# Nanobody substitutions at the surface of an EthD domain

The nanobody covered a patch of helix, loop and β-strand on an EthD domain-containing protein from leotiomyceta. This surface offered hydrophobic side chains, exposed backbone groups and several charges. All structures and changes in binding described here came from computation, not experiment.

Target sequence: MGFNATVLYPNEPDTTFDMKYYLSNHMPLVEERFKKYGLKSWEVIQFYDTAAGGSSAQQQKQSGEEKPPFVTGCTLVWDSPDQLGAAMSSEDAKPVLDDIKNFCNKGPVFLGGQVVGKSST

Starting nanobody: EVQLVESGGRLVRTGGSLRLSCAASGSTSRINMMGWFRQAPGKEREVVALIFLDMGFAWHADFVKGRFTISRDNAKNTVYLQMNSLKPEDTAVYYCAAMVFVLGKEYWGQGTQVTVSS

Predicted complex (target, then binder):
Amino acid sequence: MGFNATVLYPNEPDTTFDMKYYLSNHMPLVEERFKKYGLKSWEVIQFYDTAAGGSSAQQQKQSGEEKPPFVTGCTLVWDSPDQLGAAMSSEDAKPVLDDIKNFCNKGPVFLGGQVVGKSST
Amino acid sequence: EVQLVESGGRLVRTGGSLRLSCAASGSTSRINMMGWFRQAPGKEREVVALIFLDMGFAWHADFVKGRFTISRDNAKNTVYLQMNSLKPEDTAVYYCAAMVFVLGKEYWGQGTQVTVSS
Repeated sequence: MGFNATVLYPNEPDTTFDMKYYLSNHMPLVEERFKKYGLKSWEVIQFYDTAAGGSSAQQQKQSGEEKPPFVTGCTLVWDSPDQLGAAMSSEDAKPVLDDIKNFCNKGPVFLGGQVVGKSST
Repeated sequence: EVQLVESGGRLVRTGGSLRLSCAASGSTSRINMMGWFRQAPGKEREVVALIFLDMGFAWHADFVKGRFTISRDNAKNTVYLQMNSLKPEDTAVYYCAAMVFVLGKEYWGQGTQVTVSS
């Protein structure tokens, strides 16, 4: 199956996140440094503000006070956790981690898991 | 700022067991990952095990799988390395490390010597 690492950047009152820098600078750096350890692909999601409950226009108008718990997520796709461990223990991890301060002022939540199911085809 | 203090290294016989401890102090709430590394004389430092603190996910290098287990006690900010079925080739100085991703900073302990006699 595979192993995914998901990085989530917290949405706190003073969170700053520079998506343009992230996509134009950080993710190319991640790919450059981690591809040799087996990074297969990545996907970045910008989370929307959501209404409390359903998707009605009324709920969305009221949801200016309700924020998603994270502003941005990135899923990094690997074949095994050993590959992530090798990447994160290497000298190539240093420039990737040092770059975080250039786009976000909050420490990410870092999740990893074995892919235990996929849909189709 | 983070300080790391390792303990538990000593001389043990082949086949023995040993538990290393790493106590973290200072600004520990921002630590994303901790790990154990080792360096034998004349060799480069190598990763032994990592633990990602947000979800408790543990990774172990292939050469220690089934023998070593990394774990944590977040209430005490302590990470452990349980070392079983020790071999002479496990002789090394073992270092604890911690990483704070948002700062791009890594912190290292002073090391603890593990010696496995034949």

Numbering is sequential along each chain, not by an antibody scheme. Initially, binder F52 (CDR2) and F101 (CDR3) lay against target M88 and F110, while framework K65 formed a salt bridge with target D82. Each round modified the parent, meaning the best design up to that point.

## 1. N32D + M33V

N32D + M33V, in CDR1, gave a predicted loss. In the parent, N32 hydrogen-bonded to the backbone of target P108, and M33 grazed target M88. Aspartate lacks asparagine's amide donor and may have broken that bond, but the variant could not be placed reliably.

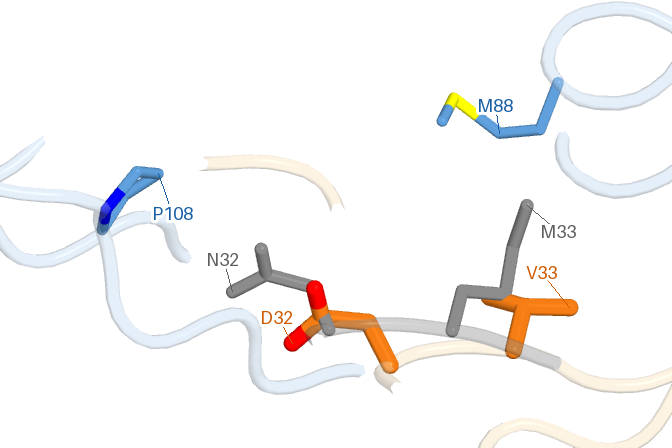
N32D + M33V near target M88 and P108, with old side chains in gray, new ones in orange and target residues in blue. Only one of the repeated predictions is pictured each time, with dashes for its possible hydrogen bonds; only those that persist from model to model count as bonds in the text.

## 2. F57Y + M99V + F101Y

The calculation strongly disfavored F57Y + M99V + F101Y. Binder F57 had rested on target F3 and P81, M99 on target L97, and F101 on target M88, L97, P108 and F110. No dependable complex emerged; added hydroxyls and a shorter side chain may have suited these nonpolar surfaces poorly.

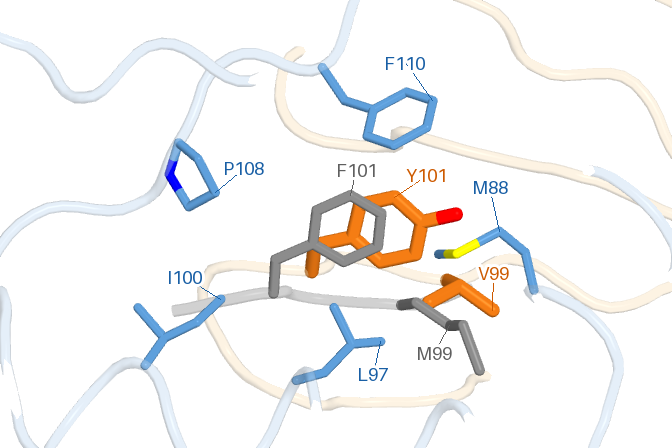
F101Y and M99V with target M88, L97, P108 and F110.

## 3. D54N + V102G

D54N + V102G left predicted binding about unchanged, and the parent was retained. Binder position 54 lost its hydrogen bond to the backbone of target F110. Glycine gave up valine's packing on target N105, K106 and G107, suggesting that these contacts were dispensable or their loss was offset.

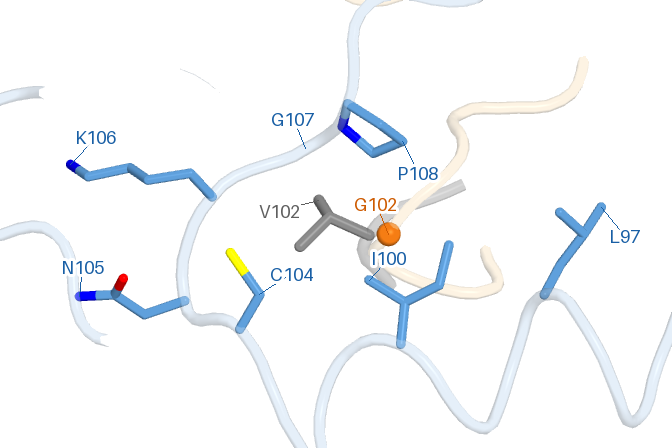
V102G beside target residues C104 to P108.

## 4. M99R + V102G

M99R + V102G produced a predicted gain and became the parent. Arginine preserved methionine's packing on target L97, while G102 only brushed the nearby surface. Comparison with round 3 pointed toward arginine, which combines a nonpolar stem with a charged tip, although neither substitution was tested alone.

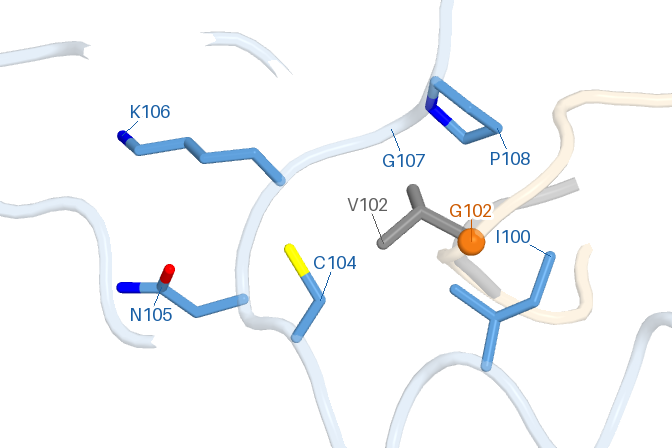
V102G with target I100, N105, K106 and G107.

## 5. N32F + D54N + G104A

N32F + D54N + G104A was predicted to bind more weakly. Binder F32 reached target L97, but positions 32 and 54 lost their hydrogen bonds to the target backbone, and binder F101 left target M88 and L97. The new packing apparently did not compensate. A104, like glycine, only skimmed target D98.

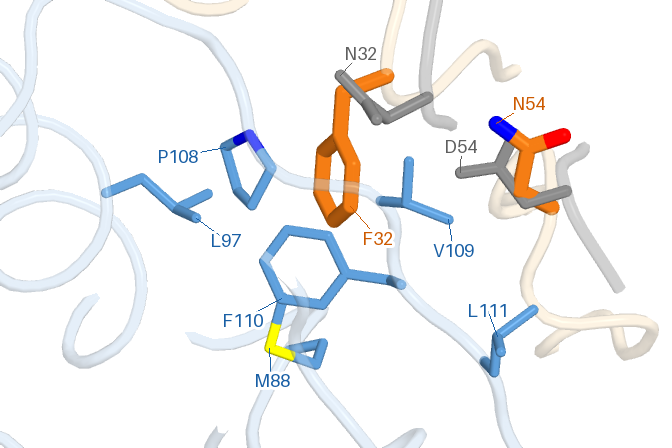
D54N and N32F with target L97, P108 and F110.

## 6. G56S + V100P + G104A

G56S + V100P + G104A brought a large predicted loss. None of the replaced residues had firmly contacted the target, and the variant's placement was uncertain. Removing glycines and adding proline restricts a backbone, so altered loop shapes were a possible cause.

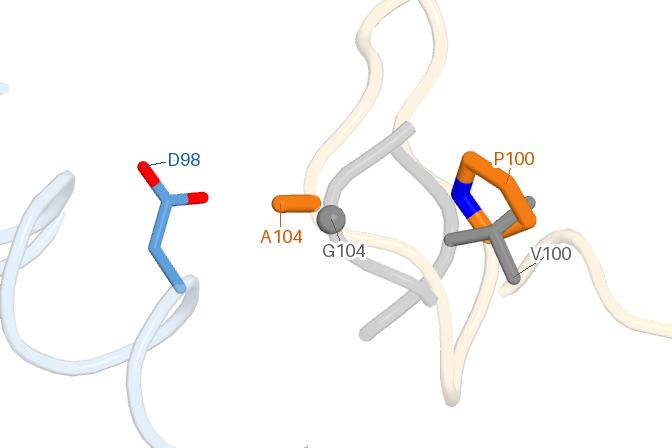
G104A and V100P near target D98, with the variant laid onto the parent's pose.

## 7. D54N + F101W + G104A

D54N + F101W + G104A was heavily disfavored by the calculation. Binder D54 had bonded to the target strand, and F101 had occupied the hydrophobic patch beside it. The larger indole may not have fitted in this setting, but no trustworthy pose was available to show it.

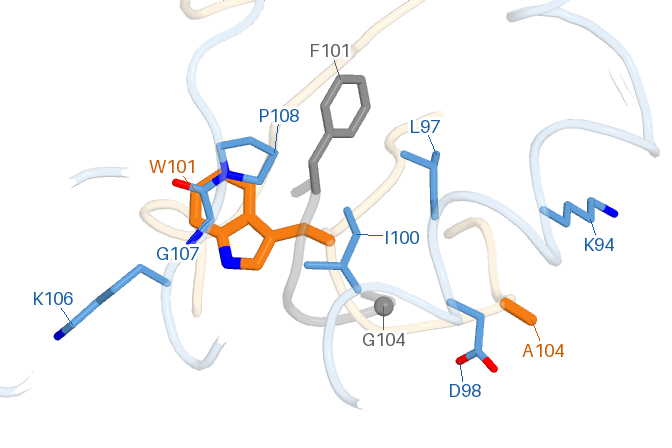
F101W and G104A with target L97, D98, I100 and P108.

## 8. N32F + F101W

With N32F + F101W, predicted binding weakened. Tryptophan lay on target G107 and P108, without phenylalanine's contacts to target M88, L97 and F110. Binder F32 took up target L97, but the hydrogen bonds from binder positions 32 and 54 disappeared, so the added bulk seemed to cost polar anchoring.

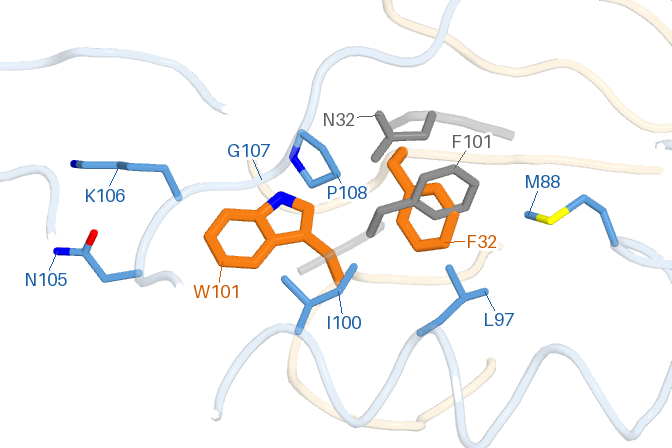
F101W + N32F with target M88, L97, G107 and P108.

## 9. L103E + G104A + K105D

L103E + G104A + K105D was predicted to bind much more weakly. This CDR3 segment had merely grazed target D98, and the variant had no well-defined pose. Added negative charge near that aspartate, or a stiffer loop, could have been responsible.

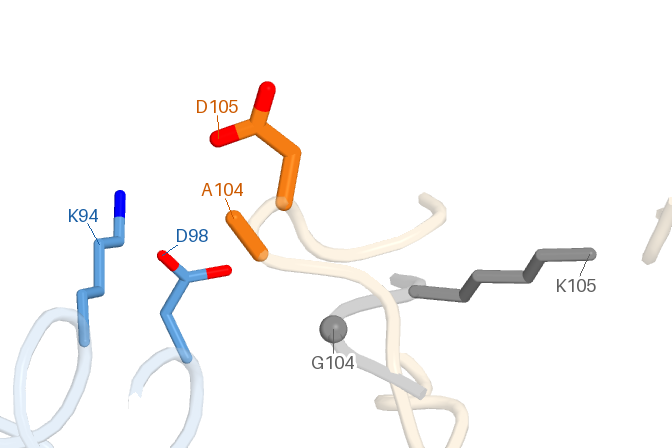
G104A and K105D with target K94 and D98.

## 10. F52M + L53S + G104A

For F52M + L53S + G104A, the predicted loss was large. Binder F52 had covered target M88 and F110, whereas L53 made no persistent contact and may have supported CDR2 itself. Without a reliable complex, the cause remained unresolved.

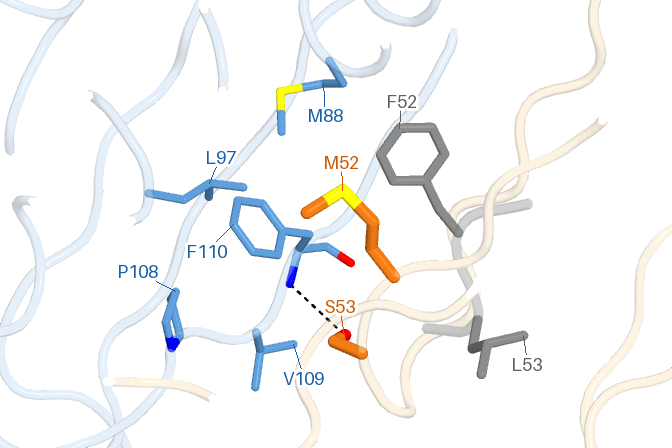
F52M and L53S with target M88, V109 and F110.

## 11. L50N + F52Y + W59Y

The calculation disfavored L50N + F52Y + W59Y. N50 replaced packing on target S89 with a hydrogen bond, Y52 kept phenylalanine's partners, and the smaller Y59 no longer reached target D82. Binder N32 and D54 also lost their bonds to the target backbone, perhaps through a shift in seating.

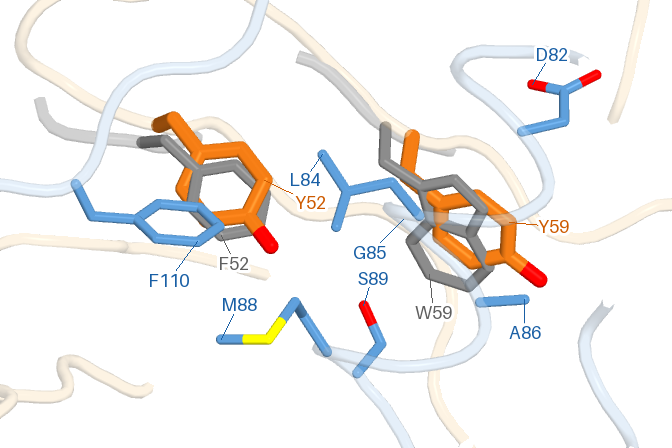
W59Y and F52Y with target D82, M88, S89 and F110.

## 12. D54N + M55G + G56S

The calculation favored D54N + M55G + G56S, and all three were carried forward. Methionine's packing along target F110 to G112 vanished, but S56 now touched target L111 and joined N54 in hydrogen-bonding to the backbone of target F110. Binder L50 gained contact with target M88, and F57 with target F3 and L84. A flexible glycine at position 55 may have let CDR2 settle against the strand.

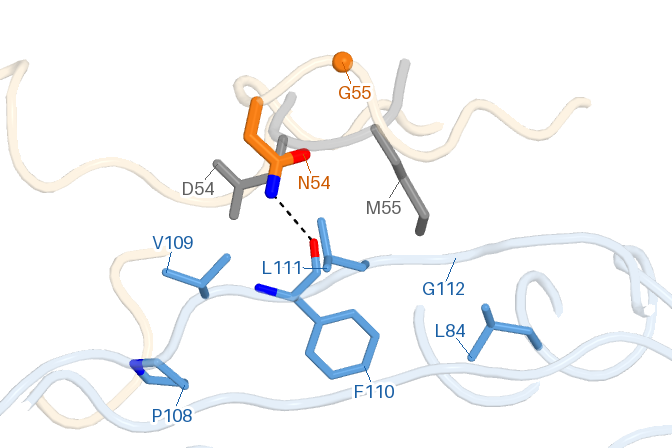
D54N and M55G beside target V109 to G112.

## 13. S56N + W59Y + R99K

S56N + W59Y + R99K led to a predicted loss. N56 abandoned serine's contacts with the target strand, and Y59 touched target D82 without tryptophan's hydrogen bond. K99 lacked the salt bridge that arginine made to target D98 in this parent. Similar chemistry apparently could not replace the particular geometry of these side chains.

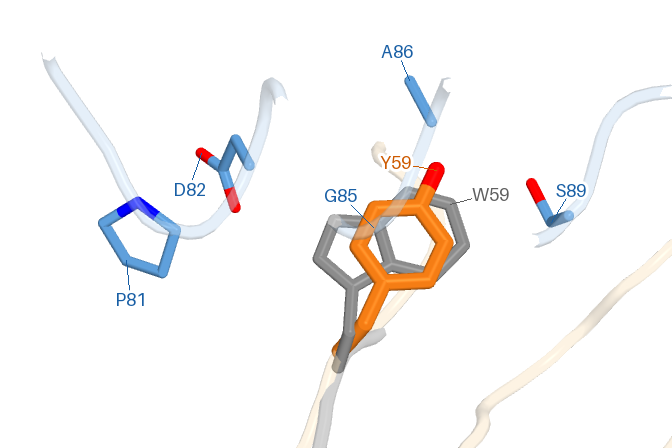
W59Y with target D82, G85 and S89.

## 14. F52M + N54Q + E106D

F52M + N54Q + E106D was predicted to bind more tightly and became the parent. Q54 bonded backbone to backbone with target F110, as did binder S56 with target F110 and G112, resembling β-strand pairing. M52 still packed against target F110, and its flexibility may have eased this arrangement. Neither acid at binder position 106 made a lasting contact.

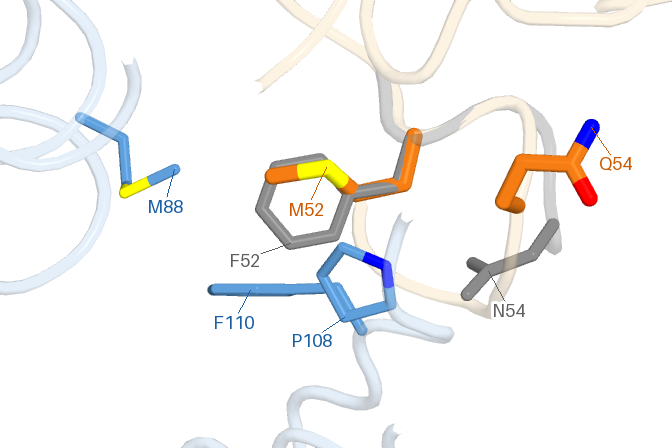
N54Q and F52M with target M88, P108 and F110, the old binder laid onto the new pose.

## 15. N32R + L103R

N32R + L103R lowered the predicted affinity. R32 settled on target G107, but R103 only brushed target D98 and formed no salt bridge. Binder F101 withdrew from target L97 and P108, and the G104 backbone lost its bond to target K94, suggesting that CDR3 had been displaced.

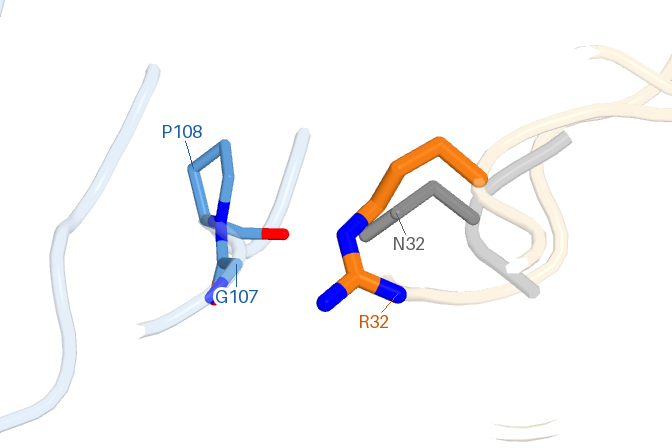
N32R with target G107 and P108.

## 16. S56Y + F57H + R99Q

S56Y + F57H + R99Q caused a steep predicted loss. S56 had paired with the target strand, F57 had spanned target F3, L84, G85, F110 and G112, and R99 had made only light contacts. The variant's position was uncertain, but a bulky residue at the pairing site and a more polar ring could both have disturbed CDR2.

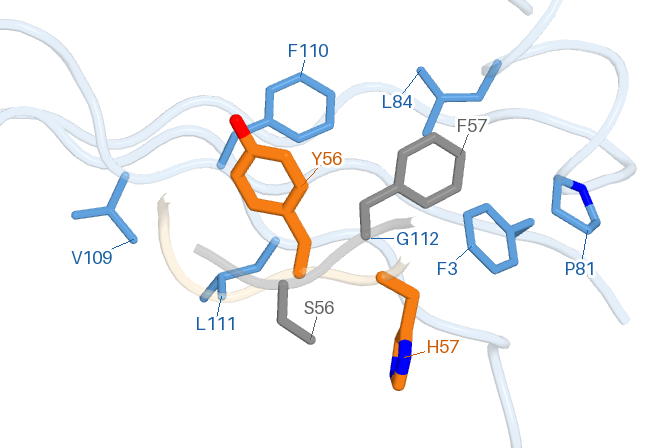
F57H and S56Y near target F3, L84, F110 and G112, with the variant laid onto the parent's pose.

## 17. V100P + F101W + L103E

V100P + F101W + L103E yielded a predicted gain and was adopted. W101 kept contact with target I100 and exchanged target L97 and P108 for the loop from N105 to G107. E103 bonded to target D98 through its backbone rather than its charged group, while P100, just touching target L97, may have shaped CDR3. Each substitution had appeared earlier in a disfavored variant, so its effect probably depended on the surrounding sequence.

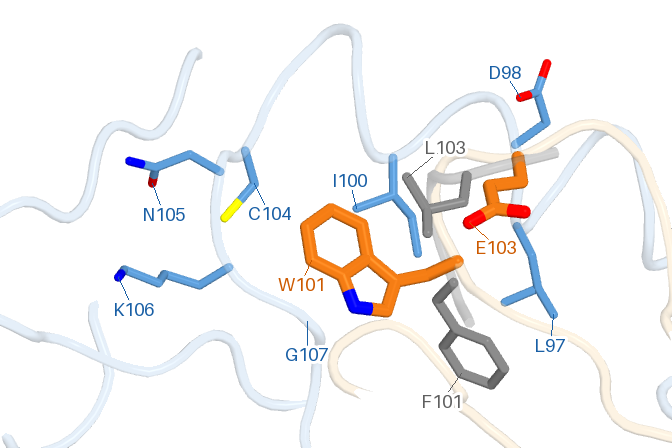
F101W and L103E with target D98, I100 and N105 to G107.

## 18. F57M + W101L

F57M + W101L was predicted to bind far more weakly. M57 retained target F3, L84 and F110 but lost target G85 and G112, and L101 held only target I100. Binder S56 also lost its backbone bond to target G112. Aliphatic side chains seemed unable to cover the surfaces that the broad rings had occupied.

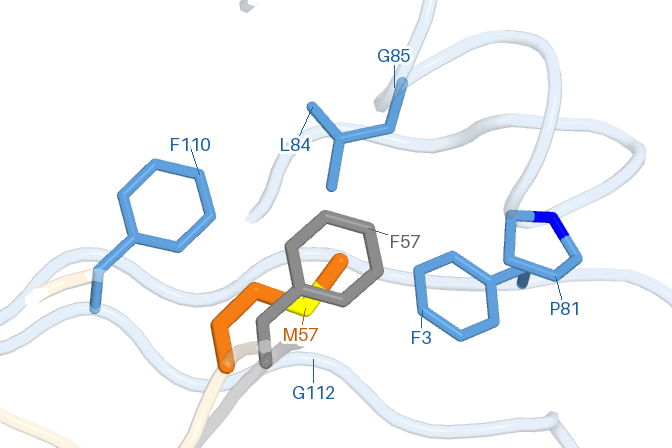
F57M with target F3, L84, G85, F110 and G112.

## The resulting design

The round 17 design was the overall best and was predicted to bind far more tightly than the start, in a confidently modelled complex. It carried F52M + D54Q + M55G + G56S + M99R + V100P + F101W + V102G + L103E + E106D.

Final nanobody: EVQLVESGGRLVRTGGSLRLSCAASGSTSRINMMGWFRQAPGKEREVVALIMLQGSFAWHADFVKGRFTISRDNAKNTVYLQMNSLKPEDTAVYYCAARPWGEGKDYWGQGTQVTVSS

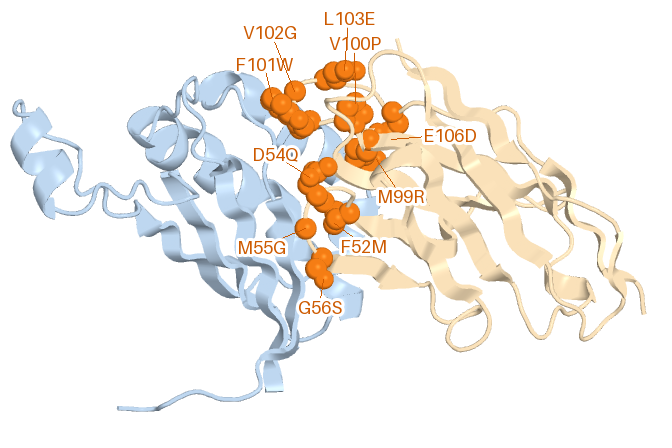
The final complex, with the target in pale blue, the binder in pale orange and side chains differing from the start as orange spheres.

## What the predictions favored

The predictions favored backbone pairing flanked by hydrophobic packing. Binder Q54 and S56 paired with the target strand, with glycine between them, and small serine fared better at position 56 than variants carrying asparagine or tyrosine. Nonpolar M33, L50 and M52 covered target M88. Aromatic rings were preferred at binder position 57, against target F3, L84 and F110, and at position 101, against target I100 and the adjoining loop.

Polar contacts completed the interface. Binder W59 supplied a hydrogen bond and K65 a salt bridge to target D82. The long R99 lay on target L97 and bonded to the backbone of target M88 and S90, while acidic D106 paired with target K94. The backbone of binder residues 102 to 104 engaged target L97 and D98.

Every variant that replaced binder N32, F57, W59 or G104 was disfavored, and the predicted loss was always large when F57 changed. Because substitutions came in groups, none was individually shown to be responsible. Within that limit, the predictions favored keeping these residues and avoiding changes that pulled CDR2 off the target strand or replaced the aromatic rings at positions 57 and 101 with aliphatic side chains.